# Fitting an antibody Fv to the helical face of a YCII-related protein

A lysine stood out on the helical face of this target, offering both a charged tip for pairing and a long hydrocarbon stem for nonpolar contact. The target was a YCII-related domain-containing protein from Bacteroidota, and the binder was an antibody Fv. All structures and effects on binding here were a model's predictions, and none was measured.

Target sequence: MPHYMLKLVPCRPSFAQDMTDAERAVMMEHIAYWKPYLEDGTMIVFGPVADPAGAYGLGIVAVDSEEQAKQLMADDPASKINTYEYYPMRAVTKG

Starting Fv: VH: EVQLVQSGAEVKKPGASVKVSCKASGYTFTDYFMYWVRQAPGQGLEWIGEIVIFNLKTNFNEKFKSRATLTVDTSTSTAYLELSSLRSEDTAVYYCARYGLVEYWGQGTLVTVSS VL: DIQMTQSPSSLSASVGDRVTITCKASQNVNALLAWFQQKPGKAPKGLIYSASILESGVPSRFSGSGSGTDFTLTISSLQPEDFATYYCQQLKSNTRTFGQGTKVEIK

Structure prediction before any mutation:
Amino acid sequence: MPHYMLKLVPCRPSFAQDMTDAERAVMMEHIAYWKPYLEDGTMIVFGPVADPAGAYGLGIVAVDSEEQAKQLMADDPASKINTYEYYPMRAVTKG
Amino acid sequence: EVQLVQSGAEVKKPGASVKVSCKASGYTFTDYFMYWVRQAPGQGLEWIGEIVIFNLKTNFNEKFKSRATLTVDTSTSTAYLELSSLRSEDTAVYYCARYGLVEYWGQGTLVTVSS
Amino acid sequence: DIQMTQSPSSLSASVGDRVTITCKASQNVNALLAWFQQKPGKAPKGLIYSASILESGVPSRFSGSGSGTDFTLTISSLQPEDFATYYCQQLKSNTRTFGQGTKVEIK
């Protein structure tokens, strides 16, 4: 099964520190969007990465195709304010 | 205090356009999204679309995408909905709403389309 | 393309009653569901977002539950000010679709 690393790049480097009320609301929807996918195994892990050069979001998905990965990212409410990058990945998982 | 004040009622003929304004006060206008909803007489709510004010990205209900335009004027903290090619079924109350952790709504604007 | 169906379309209830309204989505909307209250002649008012989180200032007698396709709004003890029409709204795929509404009337 193909895996993809999803990188959610914030609209500004300071995003994690100075989110507006609307941005906070979007990010709460973002978490609610991905949680069911954690339960069904599509999302292996997701969360913020505390990179000193600027925090960003990371997710690892197990999907059938690149098109499925693109659709999952397009459906994420965070795409209204932040930008996804993604990369194919050969995952080694515990099973 | 957050307020959204909409323009007054409009009467239009079929085929015309209407532009409804929504003036915001009591908060930083560019920090939020504005979205628009309509309600035909005796009917439920129907989402039209939204605009992310700080980056001007829009999303629309596909039903309206070809006829609806969302704009903002940040110097007056005002959002606009323009709906073209009006038909009688476009008769409705049109609401603006500010998206955030707490949503605020305008008072509504009645648009009547009749010949 | 996501359809939202509420049940019932209307109900009659007395002050103090427990009221339950359901909302079904035609496809999975995850937990991306909100509930709204609307009184005659007034704009809608948000109650719940993300299926179960109360908006600030909303009384604790309101609660929401569910995920996926089946969602419930509960009013644990109906008050006189709660007689209104209630709408669910999905917001998956950056679109919003309302249910047809549930009118809660005094018995």
């Amino acid at each position: 099964m193909p895996h993809y690393m999803l990188k959610l790049v914030p609209c500004r480097p300071s995003f994690a520190q100075d989110m507006t009320d609307a941005e906070r609301a979007v990010m709460m929807e973002h978490i609610a969007y991905w949680k069911p996918y954690l339960e069904d195994g599509t999302m292996i892990v997701f969360g913020p990465v505390a990179d000193p050069a600027g925090a960003y979001g990371l997710g690892i998905v197990a999907v059938d195709s690149e098109e499925q990965a693109k659709q999952l990212m397009a459906d994420d409410p965070a795409s209204k304010i932040n930008t996804y990058e993604y990369y194919p990945m050969r995952a080694v998982t515990k099973g | 205090e957050v307020q959204l004040v909409q323009s007054g009622a409009e009467v239009k003929k079929p085929g015309a356009s209407v532009k409804v304004s929504c003036k915001a006060s009591g908060y930083t206008f560019t920090d939020y999204f504005m979205y628009w909803v309509r309600q035909a007489p005796g009917q439920g709510l129907e989402w039209i679309g939204e605009i992310v004010i700080f980056n001007l990205k829009t999303n629309f209900n596909e039903k309206f995408k070809s006829r609806a335009t969302l704009t903002v004027d940040t110097s007056t903290s005002t959002a606009y909905l323009e709906l073209s090619s009006l038909r009688s079924e476009d008769t409705a109350v049109y609401y603006c709403a500010r998206y955030g952790l707490v949503e605020y709504w305008g008072q509504g604007t009645l648009v009547t389309v009749s010949s | 393309d996501i359809q939202m169906t509420q049940s019932p379309s209307s109900l009659s209830a007395s002050v103090g009653d427990r009221v339950t309204i359901t909302c079904k989505a035609s496809q999975n909307v995850n937990a991306l569901l909100a509930w709204f209250q609307q009184k005659p002649g007034k704009a809608p008012k948000g109650l719940i977002y993300s299926a179960s989180i109360l908006e600030s200032g909303v009384p604790s007698r309101f609660s929401g539950s569910g995920s996926g396709t089946d969602f419930t709004l509960t009013i644990s003890s109906l008050q006189p000010e709660d007689f209104a029409t209630y709408y669910c709204q999905q917001l998956k795929s950056n679109t919003r679709t309302f249910g047809q509404g549930t009118k809660v009337e005094i018995k």

Numbering runs sequentially along each chain, without an antibody scheme. Binder residues are marked heavy or light, and other residues belong to the target. That lysine, K80, began in a salt bridge with heavy E50. Each mutant was built on the best design so far, the incumbent.

## Light CDR3 and the two helices

The first mutant combined heavy T to I at position 58, light K to R at position 92 and light N to D at position 94. Heavy T58 had no steady contact, light K92 grazed Y33 and Y37, and light N94 hydrogen-bonded to the A74 backbone while lying against K80.

Per the model, binding moved downward, so the incumbent stayed. Light R92 met Y33 and formed a salt bridge with D75, but heavy I58 and light D94 held nothing steadily. Losing the asparagine's contacts may have outweighed the new bridge.

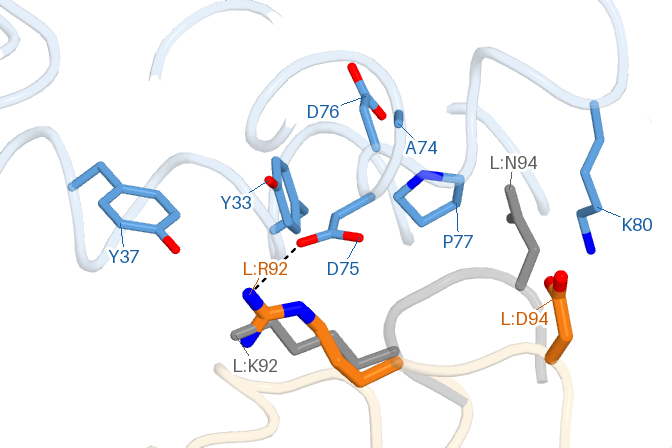
Light K to R at position 92 and N to D at position 94 near target Y33, A74, D75 and K80, with old side chains gray, new ones orange and target residues blue. Each close-up shows one of several predicted models, with close polar atoms joined by dashes; some don't hold up in repeat predictions, and the text doesn't count them.

Next came heavy Y to G at position 99, light N to Y at position 30 and light S to L at position 50. Heavy Y99 covered A25, V26 and E29, hydrogen-bonding to E29 and the A25 backbone. Light N30 touched P36 and bonded to the Y33 backbone, while light S50 skimmed M28, E29 and A32.

On the matter of this trio, predicted binding was about the same, and the incumbent remained. Heavy G99 only brushed A22, and light Y30 kept just P36, but light L50 settled against M28, E29 and A32. That nonpolar contact, with shifts elsewhere, perhaps offset the missing ring.

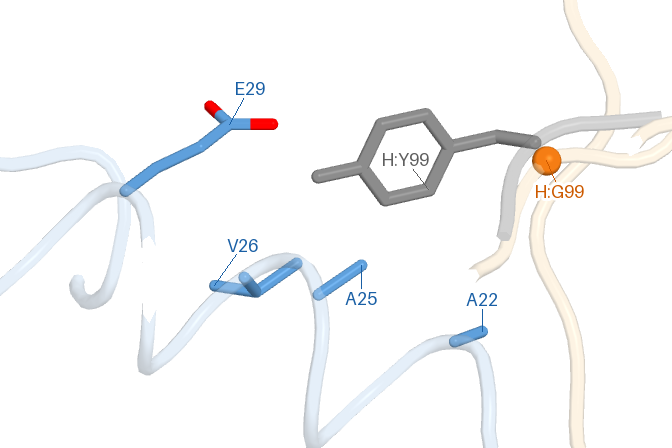
Heavy Y to G at position 99 beside target A22, A25, V26 and E29.

Another mutant carried heavy D to V at position 31, heavy V to E at position 52 and light N to L at position 94. Heavy D31 touched T20 and bonded to it through the backbone, heavy V52 grazed K80, and light N94 held A74 and K80.

One would expect this mutant to bind far more weakly than the incumbent, and it was dropped. The model could not place it reliably, so no new contacts could be read or any one mutation blamed.

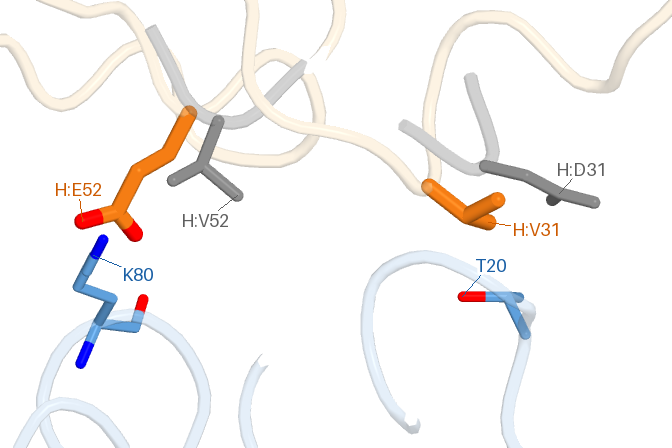
Heavy D to V at position 31 and V to E at position 52, laid onto the earlier pose near target T20 and K80.

Light R to Y at position 96 was tried alone. The arginine sat close to K80, positive charge beside positive charge.

Per the model, binding fell steeply, and the mutation was discarded. No dependable pose emerged. Removing an apparent repulsion had not helped, and the contacts did not explain why.

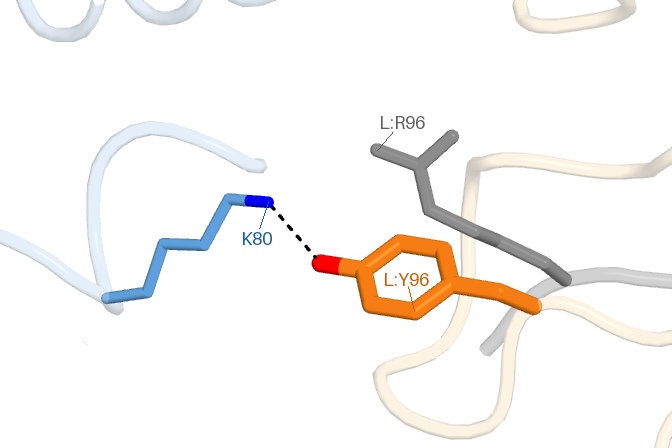
Light R to Y at position 96 near target K80.

## The heavy loops and the rim

The next mutant had heavy V to I at position 52, heavy V to T at position 102 and light I to N at position 53. The old residues lightly touched K80, D21 and M28, respectively.

For this set, predicted binding improved, and it became the incumbent. Heavy I52 now rested against K80, heavy T102 still grazed D21, and light N53 had no steady partner. An extra carbon against the lysine was a plausible cause, though it was not isolated.

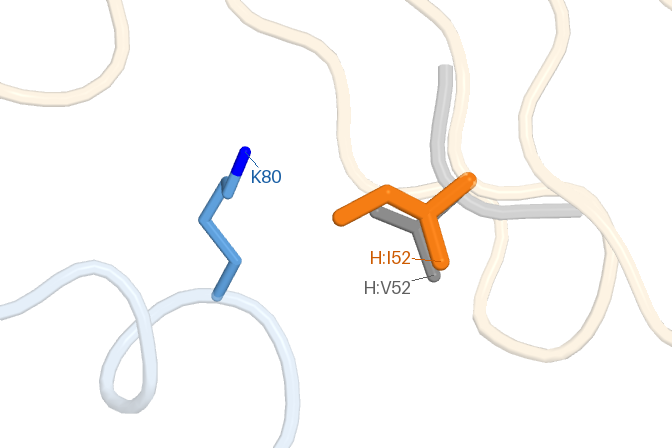
Heavy V to I at position 52 beside target K80.

Then came heavy D to E at position 31, heavy Y to W at position 99 and light L to T at position 91. Heavy D31 held T20, and light L91 by now barely reached E29. Heavy Y99 lay across A25, V26 and E29, hydrogen-bonding to all three, the first two through their backbones.

One would expect this mutant to bind more tightly, and all three mutations were kept. Heavy W99 covered the same residues without those bonds, heavy E31 touched T20 without its backbone bond, and light T91 still skimmed E29. Light R96 gained a salt bridge with E29. The broader ring and new charge pair may both have helped.

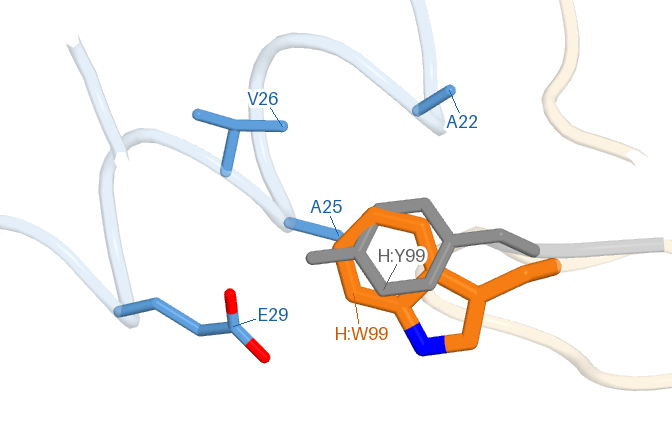
Heavy Y to W at position 99 against target A22, A25, V26 and E29.

Heavy F to L at position 54 and N to F at position 55 were combined with light N to S at position 30. Heavy F54 leaned on I81, heavy N55 bonded to the K80 backbone, and light N30 bonded to the Y33 backbone while touching Y33 and P36.

Per the model, binding moved sharply downward, leaving the incumbent in place. The pose was too uncertain to read. Replacing two backbone-binding asparagines at once may have been costly.

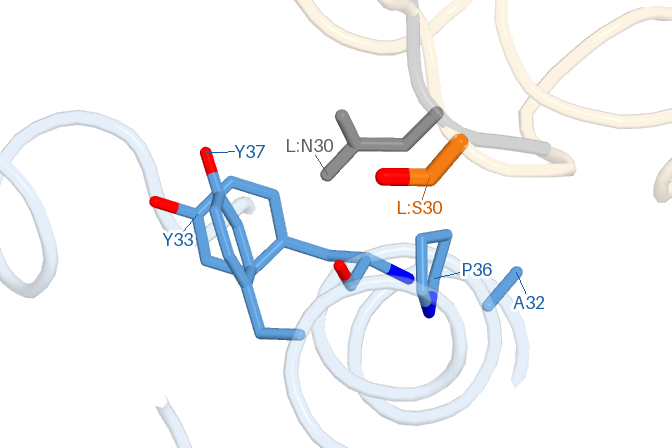
Light N to S at position 30, laid onto the earlier pose near target A32, Y33, P36 and Y37.

The following mutant had heavy E to Q at position 31, heavy L to I at position 101 and light N to D at position 30. Heavy E31 touched T20, and light N30 held Y33 and P36. Heavy L101 nestled among D21, R24 and A25, with a backbone hydrogen bond to D21.

With these mutations, predicted binding suffered badly, and none was kept. No trustworthy pose was found. Aspartate cannot donate asparagine's side-chain hydrogen bond, and isoleucine branches closer to the backbone than leucine, so either could have disturbed the fit.

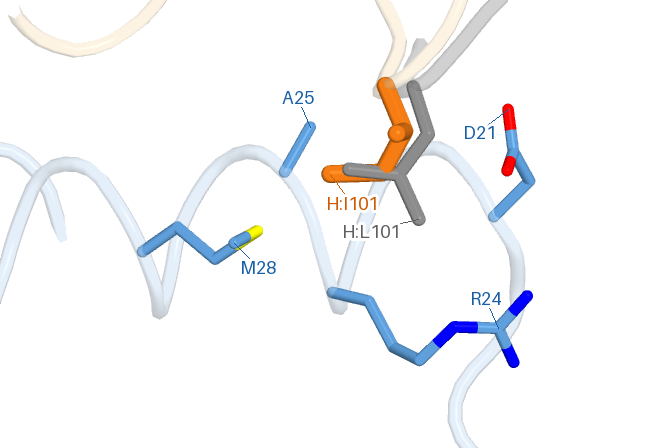
Heavy L to I at position 101, laid onto the earlier pose near target D21, R24, A25 and M28.

## Around K80 and E29

Heavy N to Y at position 59 was a single mutation. The asparagine had only grazed K80.

One would expect this mutant to bind more tightly, and it took over as incumbent. Heavy Y59 lay against K80, and light N94 regained contact with the lysine. An aromatic ring suits both lysine's stem and its charge, which probably explained the gain.

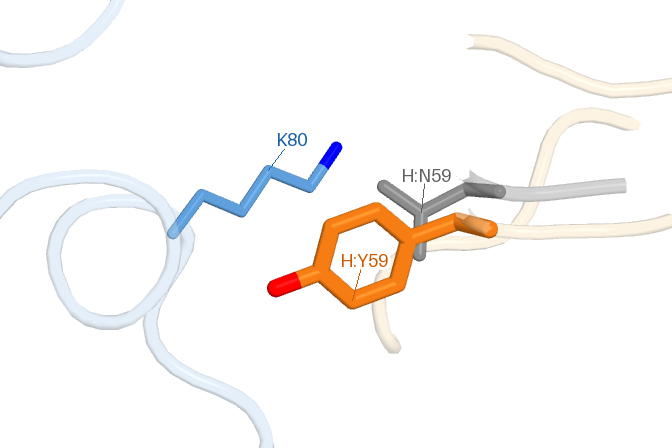
Heavy N to Y at position 59 beside target K80.

Heavy W to Y at position 99 restored the original residue where tryptophan had covered A25, V26 and E29.

Per the model, binding moved downward, so tryptophan stayed. Tyrosine touched the same residues and recovered its hydrogen bonds to E29 and the A25 and V26 backbones. This isolated comparison suggested that broad coverage of a small, partly nonpolar patch was worth more than those bonds.

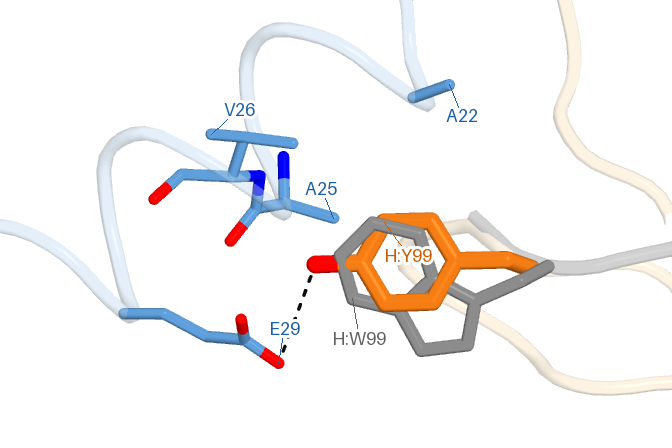
Heavy W to Y at position 99 against target A22, A25, V26 and E29.

## The light chain face and its heavy neighbors

Light S to I at position 50 was paired with light K to R at position 92. The serine skimmed M28, E29 and A32, and the lysine rested on Y33.

On the matter of this pair, predicted binding improved, giving a new incumbent. Light I50 pressed against M28 and E29. Light R92 kept Y33, hydrogen-bonded to Y37 and formed a salt bridge with D75, while light L32 lost P77. Both mutations plausibly contributed, and arginine's earlier setback may have come from its companions.

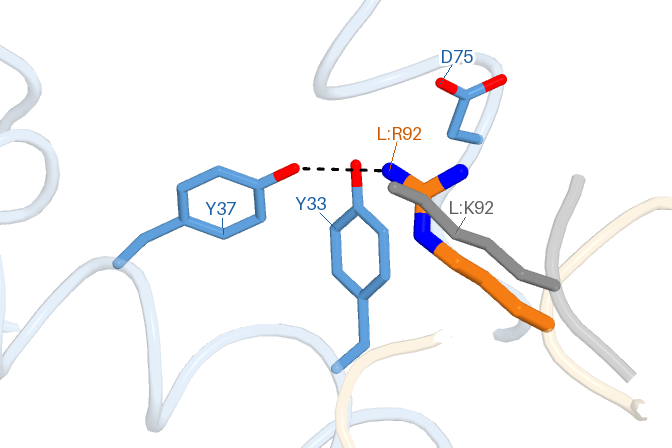
Light K to R at position 92 among target Y33, Y37 and D75.

Next were heavy W to A at position 99, light L to I at position 32 and light I to M at position 50. Heavy W99 covered A25, V26 and E29, light L32 touched E29, A32 and Y33, and light I50 met M28 and E29.

One would expect this mutant to bind much more weakly, and it was rejected. Heavy A99 only brushed A22, and light I32 lost Y33, although light M50 kept its partners. Light N30 lost its Y33 bond, and light R92 let go of Y33 and D75. Since glycine at heavy 99 had been tolerated in other company, the loosened light chain contacts probably shared the blame.

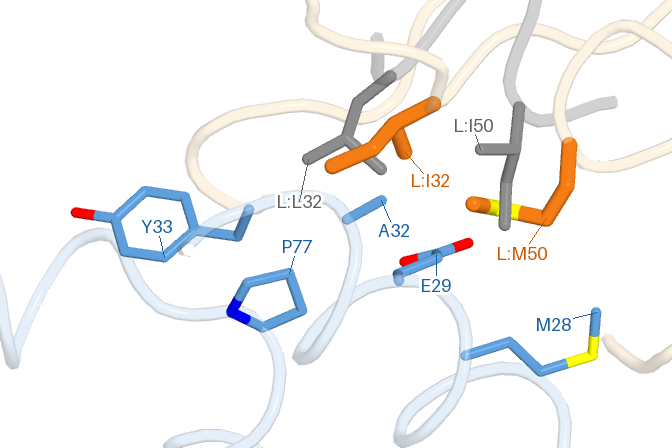
Light L to I at position 32 and I to M at position 50 near target M28, E29, A32 and Y33.

Another mutant joined heavy Y to R at position 59, light N to S at position 30 and light R to Y at position 96. Heavy Y59 flanked K80, light N30 held the Y33 backbone and P36, and light R96 paired with E29 near K80.

Per the model, binding dropped steeply, and the incumbent stood. Heavy R59 put a positive charge beside K80, light S30 kept only P36, and heavy N55 lost its K80 backbone bond. Light Y96 hydrogen-bonded to K80, which apparently could not repay these changes and the lost E29 bridge.

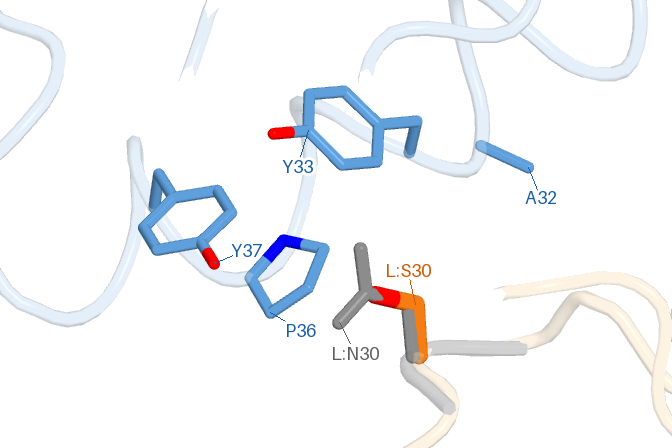
Light N to S at position 30 near target A32, Y33, P36 and Y37.

Light R to S at position 92 went with light R to G at position 96. The first arginine engaged Y33, Y37 and D75, and the second bridged to E29.

For this pair, predicted binding suffered heavily, so both arginines stayed. Neither replacement made steady contact, presumably lacking the reach and charge to engage the target's acidic residues.

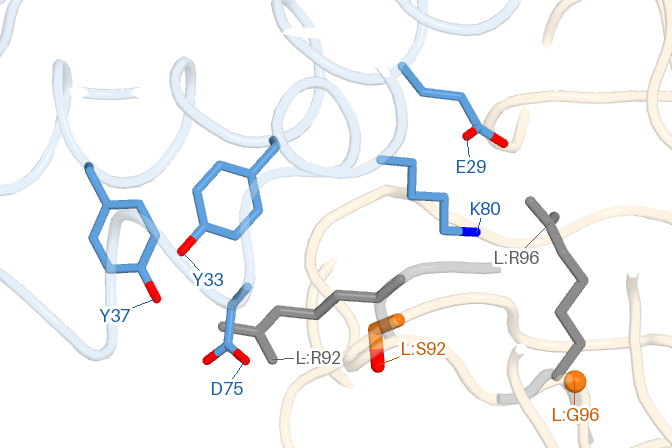
Light R to S at position 92 and R to G at position 96 near target E29, Y33, Y37, D75 and K80.

Heavy F to W at position 54 came with light Y to F at position 49 and light S to T at position 93. Heavy F54 touched I81, light Y49 touched M28, and light S93 had no steady partner.

One would expect this mutant to bind about as tightly as the incumbent, which was retained. Heavy W54 added A22 and E23, light F49 kept M28, light T93 stayed free, and heavy T102 gained a hydrogen bond to D21. The added contacts brought no evident net benefit.

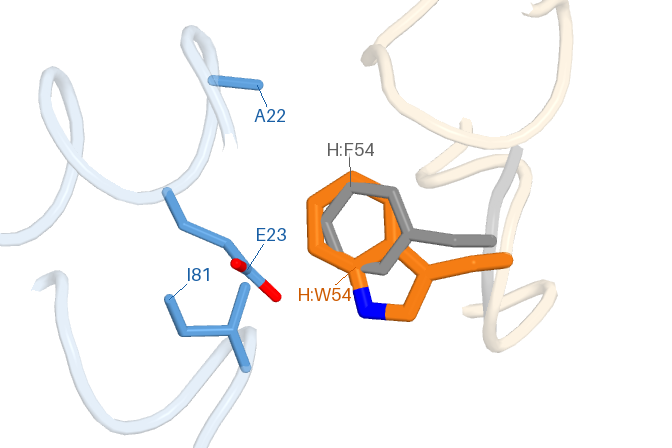
Heavy F to W at position 54 near target A22, E23 and I81.

## What the target wanted

The overall best design carried heavy E31, I52, Y59, W99 and T102, with light I50, N53, T91 and R92. It had a confidently modelled interface and was predicted to bind far better than the start.

Final Fv: VH: EVQLVQSGAEVKKPGASVKVSCKASGYTFTEYFMYWVRQAPGQGLEWIGEIIIFNLKTYFNEKFKSRATLTVDTSTSTAYLELSSLRSEDTAVYYCARWGLTEYWGQGTLVTVSS VL: DIQMTQSPSSLSASVGDRVTITCKASQNVNALLAWFQQKPGKAPKGLIYIASNLESGVPSRFSGSGSGTDFTLTISSLQPEDFATYYCQQTRSNTRTFGQGTKVEIK

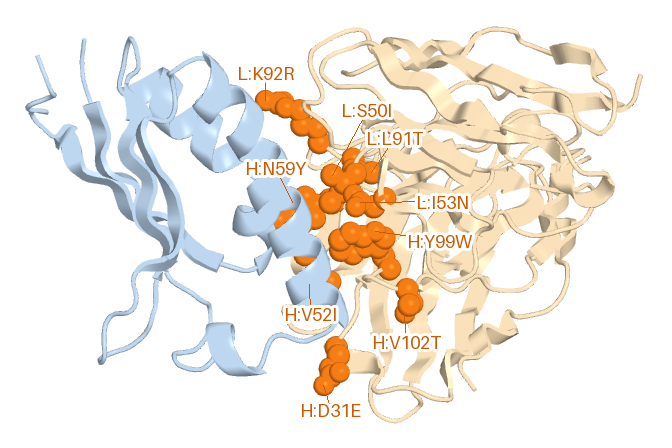
The whole final complex, with the target pale blue, the binder pale orange and side chains differing from the start as orange spheres.

The predictions favored surrounding K80 with an acid at heavy 50, an aliphatic side chain at heavy 52 and an aromatic ring at heavy 59. Over A25, V26 and E29, they preferred tryptophan to tyrosine at heavy 99. Single mutations supported both heavy Y59 and W99. Heavy F33, F54 and L101 and light L32 and I50 supplied further nonpolar contact along the helices.

They also favored arginines at light 92 and 96, facing D75 and E29, and asparagines at light 30 and heavy 55 for bonding to the target backbone. The clearest thing to avoid was replacing light R96, since every mutant lacking it was predicted to bind far more weakly. Changing light N94, putting a charge at heavy 52 or 59, and loosening contact with Y33 also looked unfavorable, though those were seen only alongside other mutations.